Engineer: The target is a STAS domain-containing protein from Alphaproteobacteria: MVSVRKEAIVTIEGTLGVKDSKDIGQRLYEALDKHECVTIDVHEQAECSIGIVQIIISAQRTARHLGRELRLADTPSPAFKTILIRAGLLSPDGGARTEEEQFWVSSAAELDRELDGVTS

The starting binder is: SYYEEEAEKAVKEMKAQVKAMIKEEPSLKELYKKGMKQFAELRKIYAKKSPSQRMRVALKITRLAKEIVEEAKRLLEARRKARAQ

Backbone model:
Amino acid sequence: MVSVRKEAIVTIEGTLGVKDSKDIGQRLYEALDKHECVTIDVHEQAECSIGIVQIIISAQRTARHLGRELRLADTPSPAFKTILIRAGLLSPDGGARTEEEQFWVSSAAELDRELDGVTS
Amino acid sequence: SYYEEEAEKAVKEMKAQVKAMIKEEPSLKELYKKGMKQFAELRKIYAKKSPSQRMRVALKITRLAKEIVEEAKRLLEARRKARAQ
Repeated sequence: MVSVRKEAIVTIEGTLGVKDSKDIGQRLYEALDKHECVTIDVHEQAECSIGIVQIIISAQRTARHLGRELRLADTPSPAFKTILIRAGLLSPDGGARTEEEQFWVSSAAELDRELDGVTS
Repeated sequence: SYYEEEAEKAVKEMKAQVKAMIKEEPSLKELYKKGMKQFAELRKIYAKKSPSQRMRVALKITRLAKEIVEEAKRLLEARRKARAQ
């Protein structure tokens, strides 16, 4: 039996510089390697930082490779939604029809609250 | 998928184990009934979710099934100890 922890939260906060991308990528890789589910908590100031989308996409690739669940803690802010639309990750109207698009608008906190309401 | 199969397996094992315990301790029927209601609600949520969210719901179902078994074991052991006094 493999000893893998169930869940971790990786918080990304503050305005990220170019150098930070590598460090954050390593933190996400290590979290995904050690946990069944990783929730990325991107604080509002970090949402508009250069490279944040590519960091998250790289983490998605890692999660698929390792067979892990990856989630975003909260729905994107309006500013982040605009970035996602321009990047082609959301439909032009901000809607999410595909599984890939739905990843970006989902809220781990909302789902967990709904599930906990059933089992508490 | 693997997560859905694991959830179905966990619920099946929980049913078998808890039903056997109910034969010795009928009061566990209420724990079982509560759990089955919770599973029904989780299945409703599952049906409305995306594939990635469904993985999370399936993991929750698996966790709940295992928790019900452990709670039933704790209650049964407590009853056995009380009877031995």

All structures and binding outcomes here come from computational prediction, not measurement.

With the starting binder as the template, our running best, what is your verdict on replacing its Arg56 with Glu: a help, a hindrance or neither?

Analyst: A predicted hindrance. From the binder's third helix, Arg56 forms salt bridges with target Glu7 and Asp112 and lies against target Glu69, Arg71 and Leu111. Glu probably meets repulsion from those acidic residues, and the design has no reliable placement.

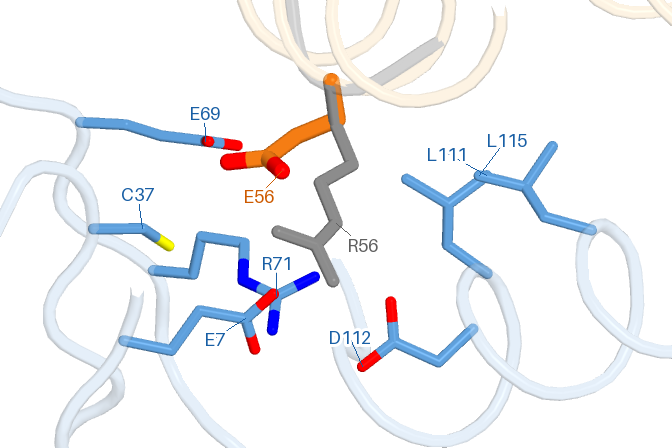
Arg56 to Glu, overlaid on the template's pose near target Glu7, Glu69 and Asp112, with the old side chain gray, the new one orange and target residues blue. These views use one predicted model apiece and draw its polar contacts as dashes; only those that persist from model to model count as bonds in the text.

Engineer: Judge Ile45 to His: does predicted binding drop?

Analyst: Yes, sharply. Ile45, in the binder's second helix, rests against target Glu114 and Leu115. A polar ring seems a poor substitute for its branched hydrocarbon, and the binding mode becomes uncertain.

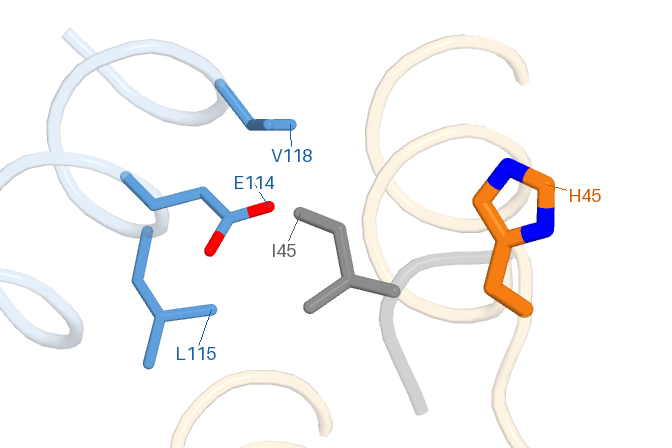
Ile45 to His, overlaid on the template's pose by target Glu114, Leu115 and Val118.

Engineer: What is the expected outcome of Gln53 to Arg?

Analyst: Likely impaired relative to the template. Gln53, early in the third helix, touches target Leu111. Arg may be too long or too charged there, though no dependable pose emerges to show which.

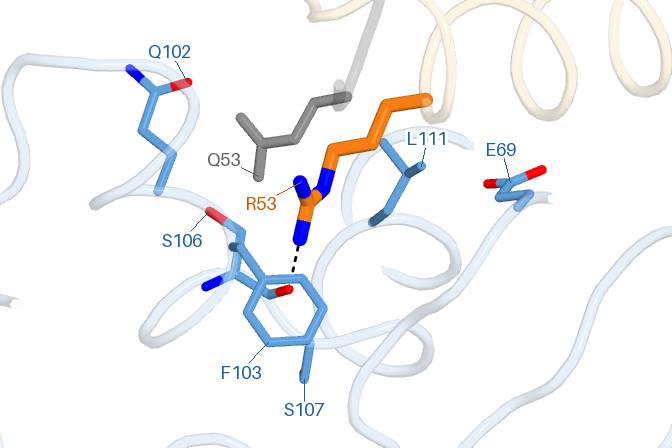
Gln53 to Arg, near target Glu69, Gln102 and Leu111.

Engineer: If we make Gln53 to Leu instead, do we lose affinity?

Analyst: No, predicted affinity is roughly kept. Leu still meets target Leu111, and the binder shifts so that its Val57 does too. However, the binder's Pro51, Met55 and Arg56 lose their contacts with target Glu99, Glu69 and Glu7, respectively. Gains and losses may cancel, and the template keeps Gln.

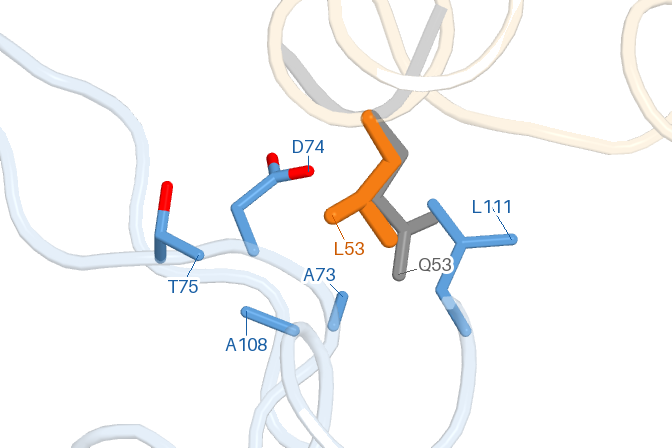
Gln53 to Leu, with the old binder overlaid on the new pose near target Ala73, Ala108 and Leu111.

Engineer: Would Val57 to Thr make the binder worse or better?

Analyst: Worse, the model predicts, with no settled pose. Val57, in the third helix, contacts target Leu115. Thr has a similar shape but swaps a methyl for a hydroxyl, which probably suits that greasy neighbour less.

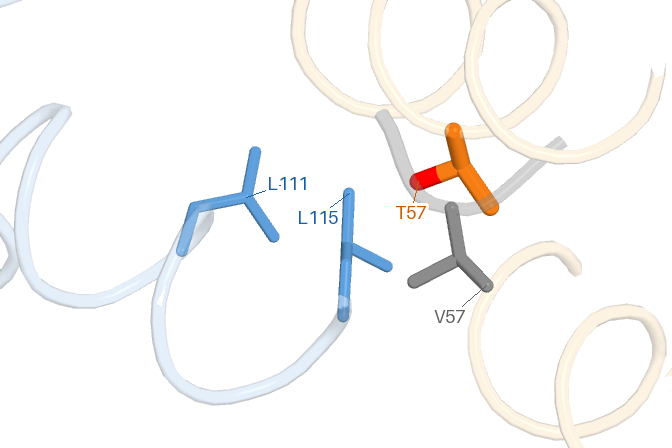
Val57 to Thr, beside target Leu111 and Leu115.

Engineer: Your verdict on Val57 to Leu together with Leu64 to Phe?

Analyst: A hindrance in the prediction, leaving the placement unclear. These third-helix residues originally touch target Leu115 and Thr119, respectively. Both replacements stay hydrophobic but add bulk, so crowding is plausible, though neither can be singled out.

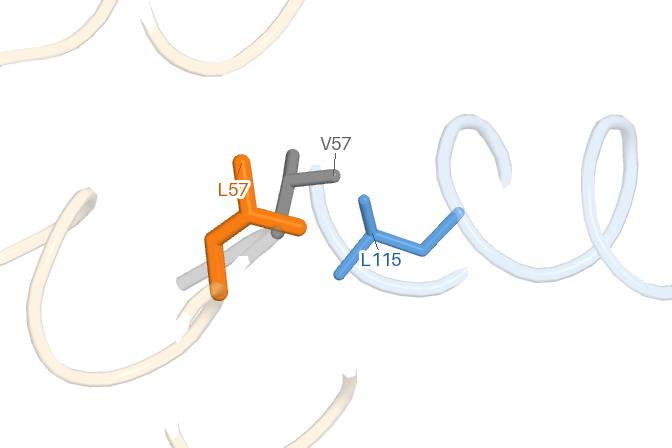
Val57 to Leu, beside target Leu115.

Engineer: Judge Lys60 to His: does computed binding fall?

Analyst: No, it holds steady. Lys60, in the third helix, lies against target Leu115 and Thr119 and forms a salt bridge with target Asp116. His keeps the Leu115 contact and hydrogen bonds to Asp116, while the binder's Arg63 takes over the salt bridge, perhaps compensating. The template is unchanged.

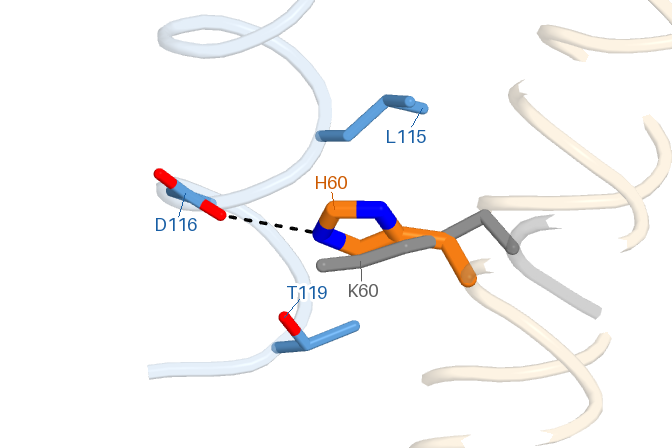
Lys60 to His, near target Leu115, Asp116 and Thr119.

Engineer: What should we expect from Ile45 to Asn with Pro51 to Tyr?

Analyst: Likely much weaker binding than the template's, and no trustworthy pose. Asn puts a polar amide where Ile met target Glu114 and Leu115. Tyr adds bulk at the start of the third helix, where Pro touched target Glu99. The earlier His result makes position 45 a suspect, but the effects are not separated.

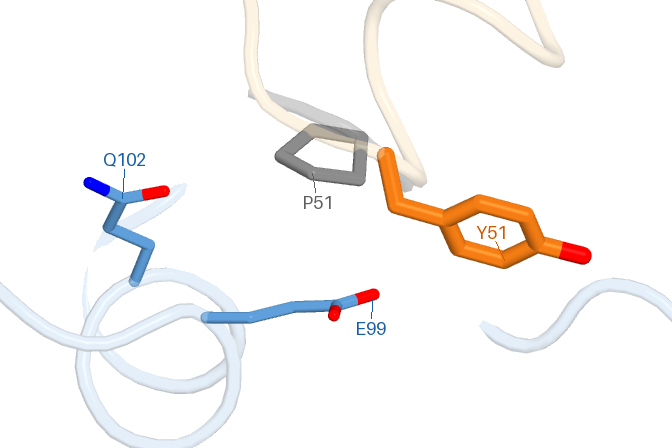
Pro51 to Tyr, overlaid on the template's pose near target Glu99 and Gln102.

Engineer: If we make Leu42 to Met, do we lose affinity?

Analyst: Yes, predicted affinity falls. Leu42, in the second helix, sits against target Val118. Met is also hydrophobic, yet gives no clear docking position, so Leu's shape may matter.

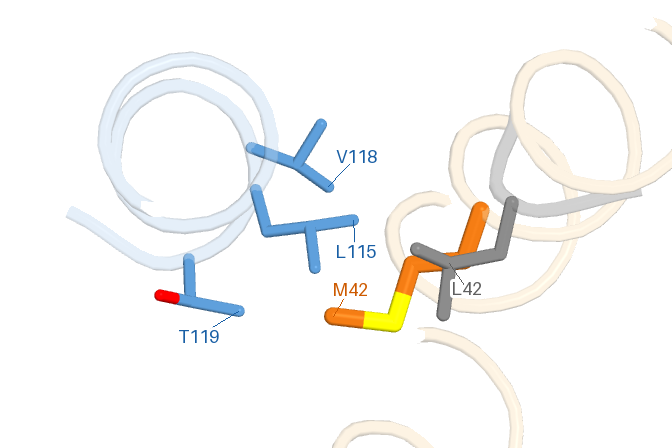
Leu42 to Met, near target Leu115, Val118 and Thr119.

Engineer: Would Ile45 to Ala be worse or better?

Analyst: Far worse, by prediction, and the pose is again unresolved. Ala is probably too short to reach target Glu114 and Leu115. Together with His and Asn, it suggests this position needs both nonpolar character and enough bulk.

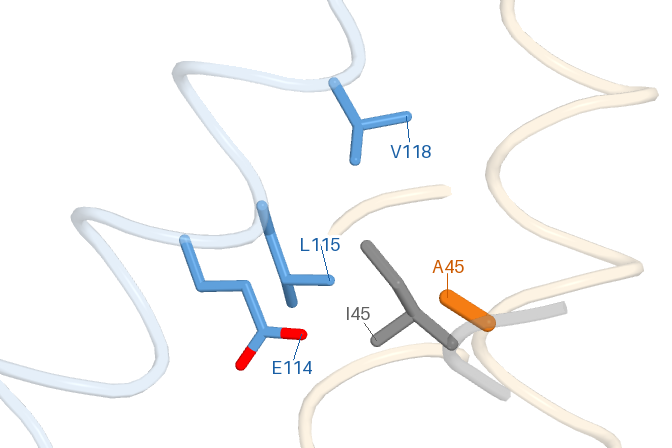
Ile45 to Ala, near target Glu114, Leu115 and Val118.

Engineer: Is Gln38 to Glu with Lys49 to Glu a help, a hindrance or neither?

Analyst: A large predicted hindrance, without a credible pose. Gln38, in the second helix, hydrogen bonds to the backbone of target Val118, while Lys49, in the following loop, forms a salt bridge with target Glu114. Glu lacks the amide's hydrogen bond donor and reverses the lysine's charge. Either could be responsible.

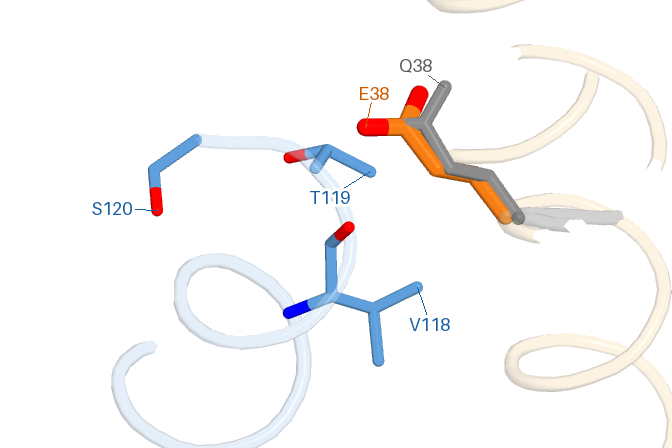
Gln38 to Glu, overlaid on the template's pose near target Val118, Thr119 and Ser120.

Engineer: Judge Lys60 to Val: does predicted binding drop?

Analyst: No, it climbs. Val keeps the contact with target Leu115 but gives up target Thr119 and the salt bridge to target Asp116. The binder's Leu42 now reaches Thr119. A compact, nonpolar side chain may let the helices nestle together better than Lys or His does. This design becomes the template.

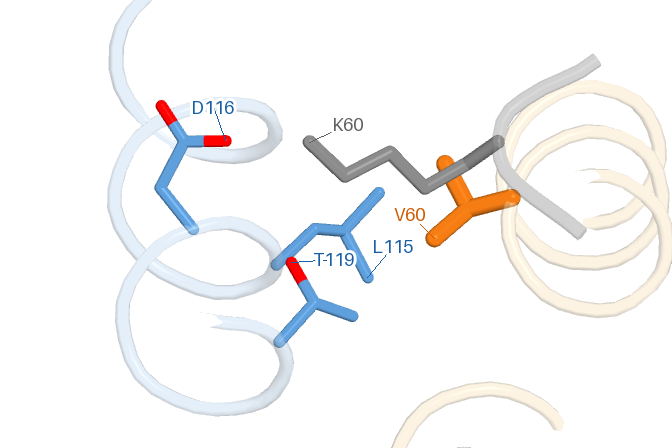
Lys60 to Val, near target Leu115, Asp116 and Thr119.

Engineer: What is the expected outcome of Glu41 to Asp with Pro51 to Glu?

Analyst: Likely improved over the template. In the second helix, Asp41 touches target Val118 just as Glu did. Pro51 only grazes target Gln102 in the template, whereas Glu51 lies against target Glu99 and makes a backbone hydrogen bond with it. That may outweigh their like charges, but neither replacement is tested alone. Both carry forward.

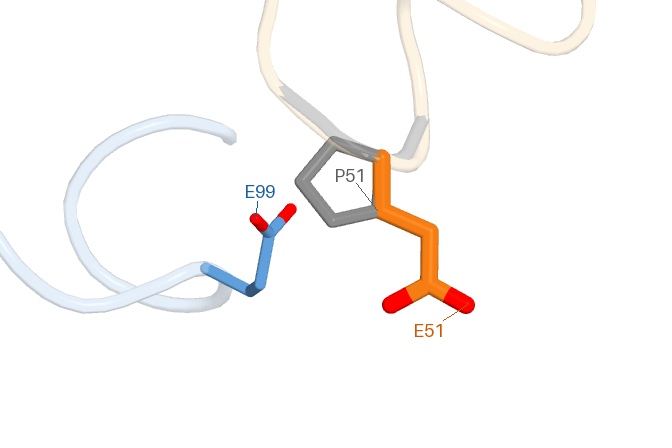
Pro51 to Glu, with the old binder overlaid on the new pose beside target Glu99.

Engineer: If we make Leu59 to Pro, do we lose affinity?

Analyst: Yes, predicted affinity falls steeply, and no firm pose remains. Leu59 only brushes target Glu69, but it sits within the third helix. Pro could disrupt that helix as well as removing any support Leu provides.

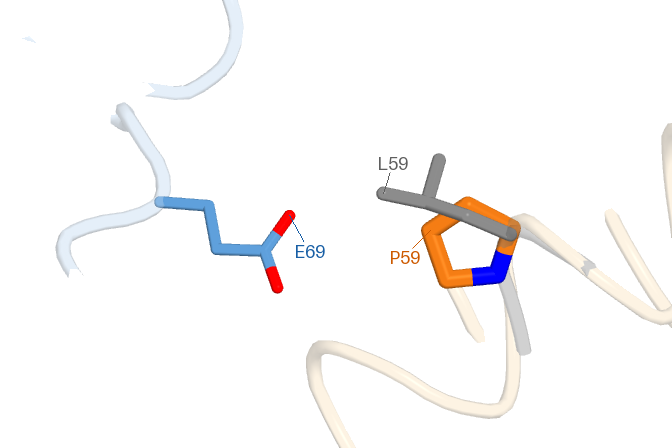
Leu59 to Pro, overlaid on the template's pose near target Glu69.

Engineer: Would Tyr3 to Phe make it worse or better?

Analyst: Better, according to the model. Tyr3, in the first helix, has no persistent target contact. Phe settles against target Arg68 and Glu69, and the binder's Arg56 gains contact with target Arg71. Without the hydroxyl, the ring may lie more easily along the nonpolar parts of those side chains. Phe3 joins the template.

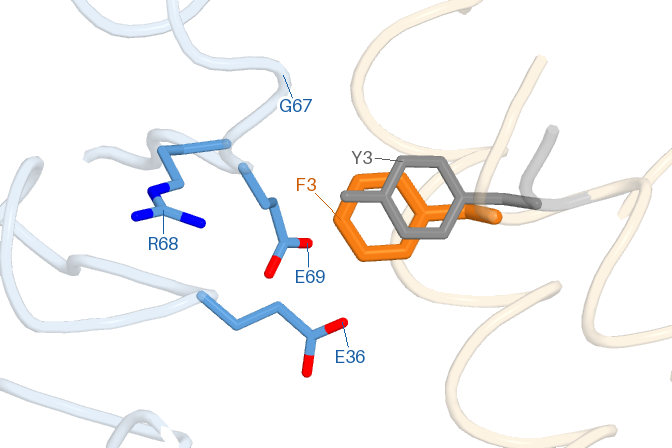
Tyr3 to Phe, near target Glu36, Arg68 and Glu69.

Engineer: And your verdict on Leu59 to Ala?

Analyst: A major predicted hindrance. Leu's faint contacts with target Cys37 and Glu69 vanish, and the binder shifts. Its Gln53 gains a backbone hydrogen bond to target Ala73 and its Arg56 a salt bridge to target Asp112, but its Ser50 and Glu51 leave target Gln102 and Glu99. Since Ala favors helices, Leu's bulk probably matters, perhaps within the binder itself. Its light target contacts hardly explain the loss.

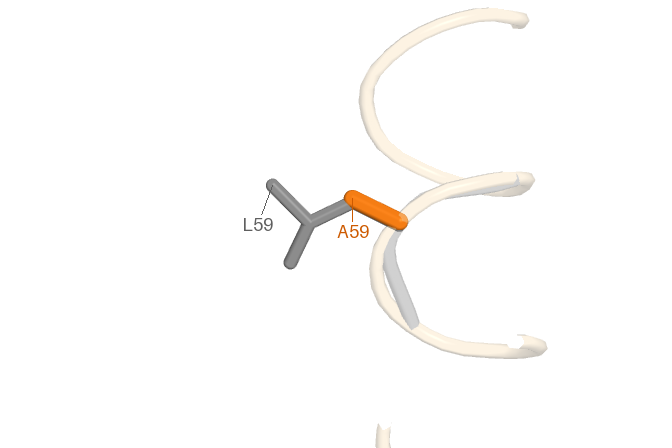
Leu59 to Ala, with the old binder overlaid on the new pose and no target residue close enough to draw.

Engineer: Judge Leu42 to Ile: does modelled binding drop?

Analyst: Yes, heavily, and the placement becomes doubtful. Leu42 now contacts both target Val118 and Thr119. Ile is the same size but branches nearer the backbone, so, as with Met, shape seems to be the issue.

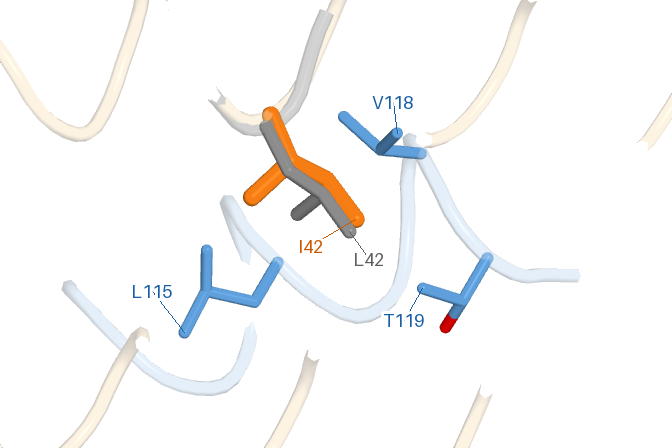
Leu42 to Ile, overlaid on the template's pose near target Leu115, Val118 and Thr119.

Engineer: What do you expect from Phe3 to Tyr with Arg56 to Lys?

Analyst: Likely greatly impaired relative to the template. Tyr3 loses contact with target Arg68 and Glu69. Arg56 has salt bridges to target Glu7 and Glu69 and a backbone hydrogen bond to Glu69, while Lys pairs with target Asp112 instead. The binder shifts, and its Ser50 and Glu51 lose target Gln102 and Glu99. Restoring Tyr undoes an earlier gain, so Lys cannot take all the blame.

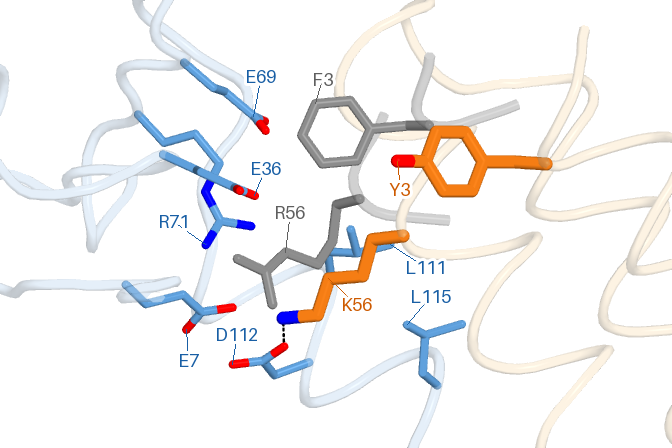
Arg56 to Lys and Phe3 to Tyr, near target Glu7, Glu69, Arg71 and Asp112.

Engineer: If we make only Arg56 to Asn, do we lose affinity?

Analyst: Yes, a great deal in the prediction. Asn hydrogen bonds to target Glu69 and still touches target Arg71 and Leu111, but both salt bridges disappear. Arg's reach and broad, positively charged tip appear hard to replace.

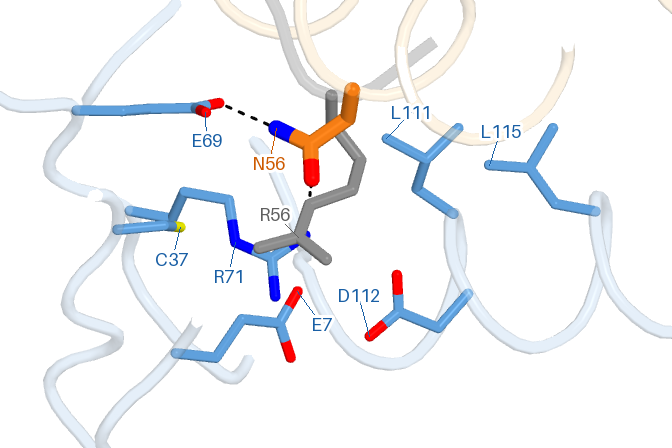
Arg56 to Asn, near target Glu7, Glu69, Arg71 and Leu111.

Engineer: Which design is best overall?

Analyst: The one combining Tyr3 to Phe, Glu41 to Asp, Pro51 to Glu and Lys60 to Val. It is predicted to bind far better than the start, with a confidently modelled interface. Its sequence is: SYFEEEAEKAVKEMKAQVKAMIKEEPSLKELYKKGMKQFADLRKIYAKKSESQRMRVALVITRLAKEIVEEAKRLLEARRKARAQ

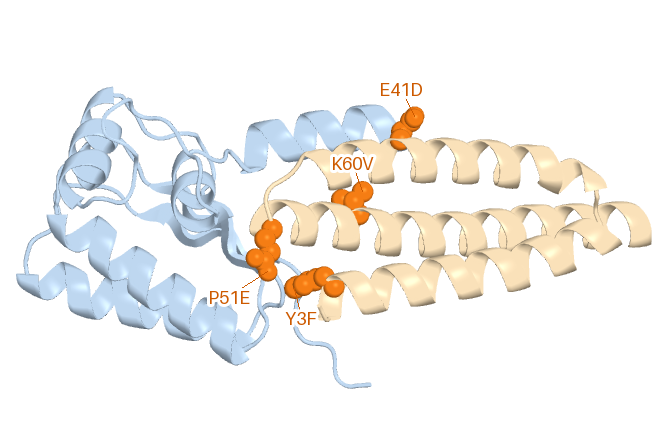
The whole final complex, with the target pale blue, the binder pale orange and side chains that differ from the start as orange spheres.

Engineer: What does this target want from a binder?

Analyst: The predictions favor closely fitted hydrophobic side chains along the target helix bearing Leu115, Val118 and Thr119: the binder's Leu42, Ile45, Val57 and Val60. They also favor binder Arg56 reaching target Glu7 and Glu69, Phe3 against target Arg68 and Glu69, and Leu59 despite its scant contact. Binder position 53 accepts Gln or Leu beside target Leu111.

Asp41 with Glu51 is favored as a pair, and so is keeping Gln38 and Lys49, which engage the target's Val118 backbone and Glu114. The predictions argue against polar or tiny residues at binder position 45, Thr at 57, Arg at 53, Pro or Ala at 59, and giving up Arg56. At 42, even similar hydrophobic replacements are disfavored.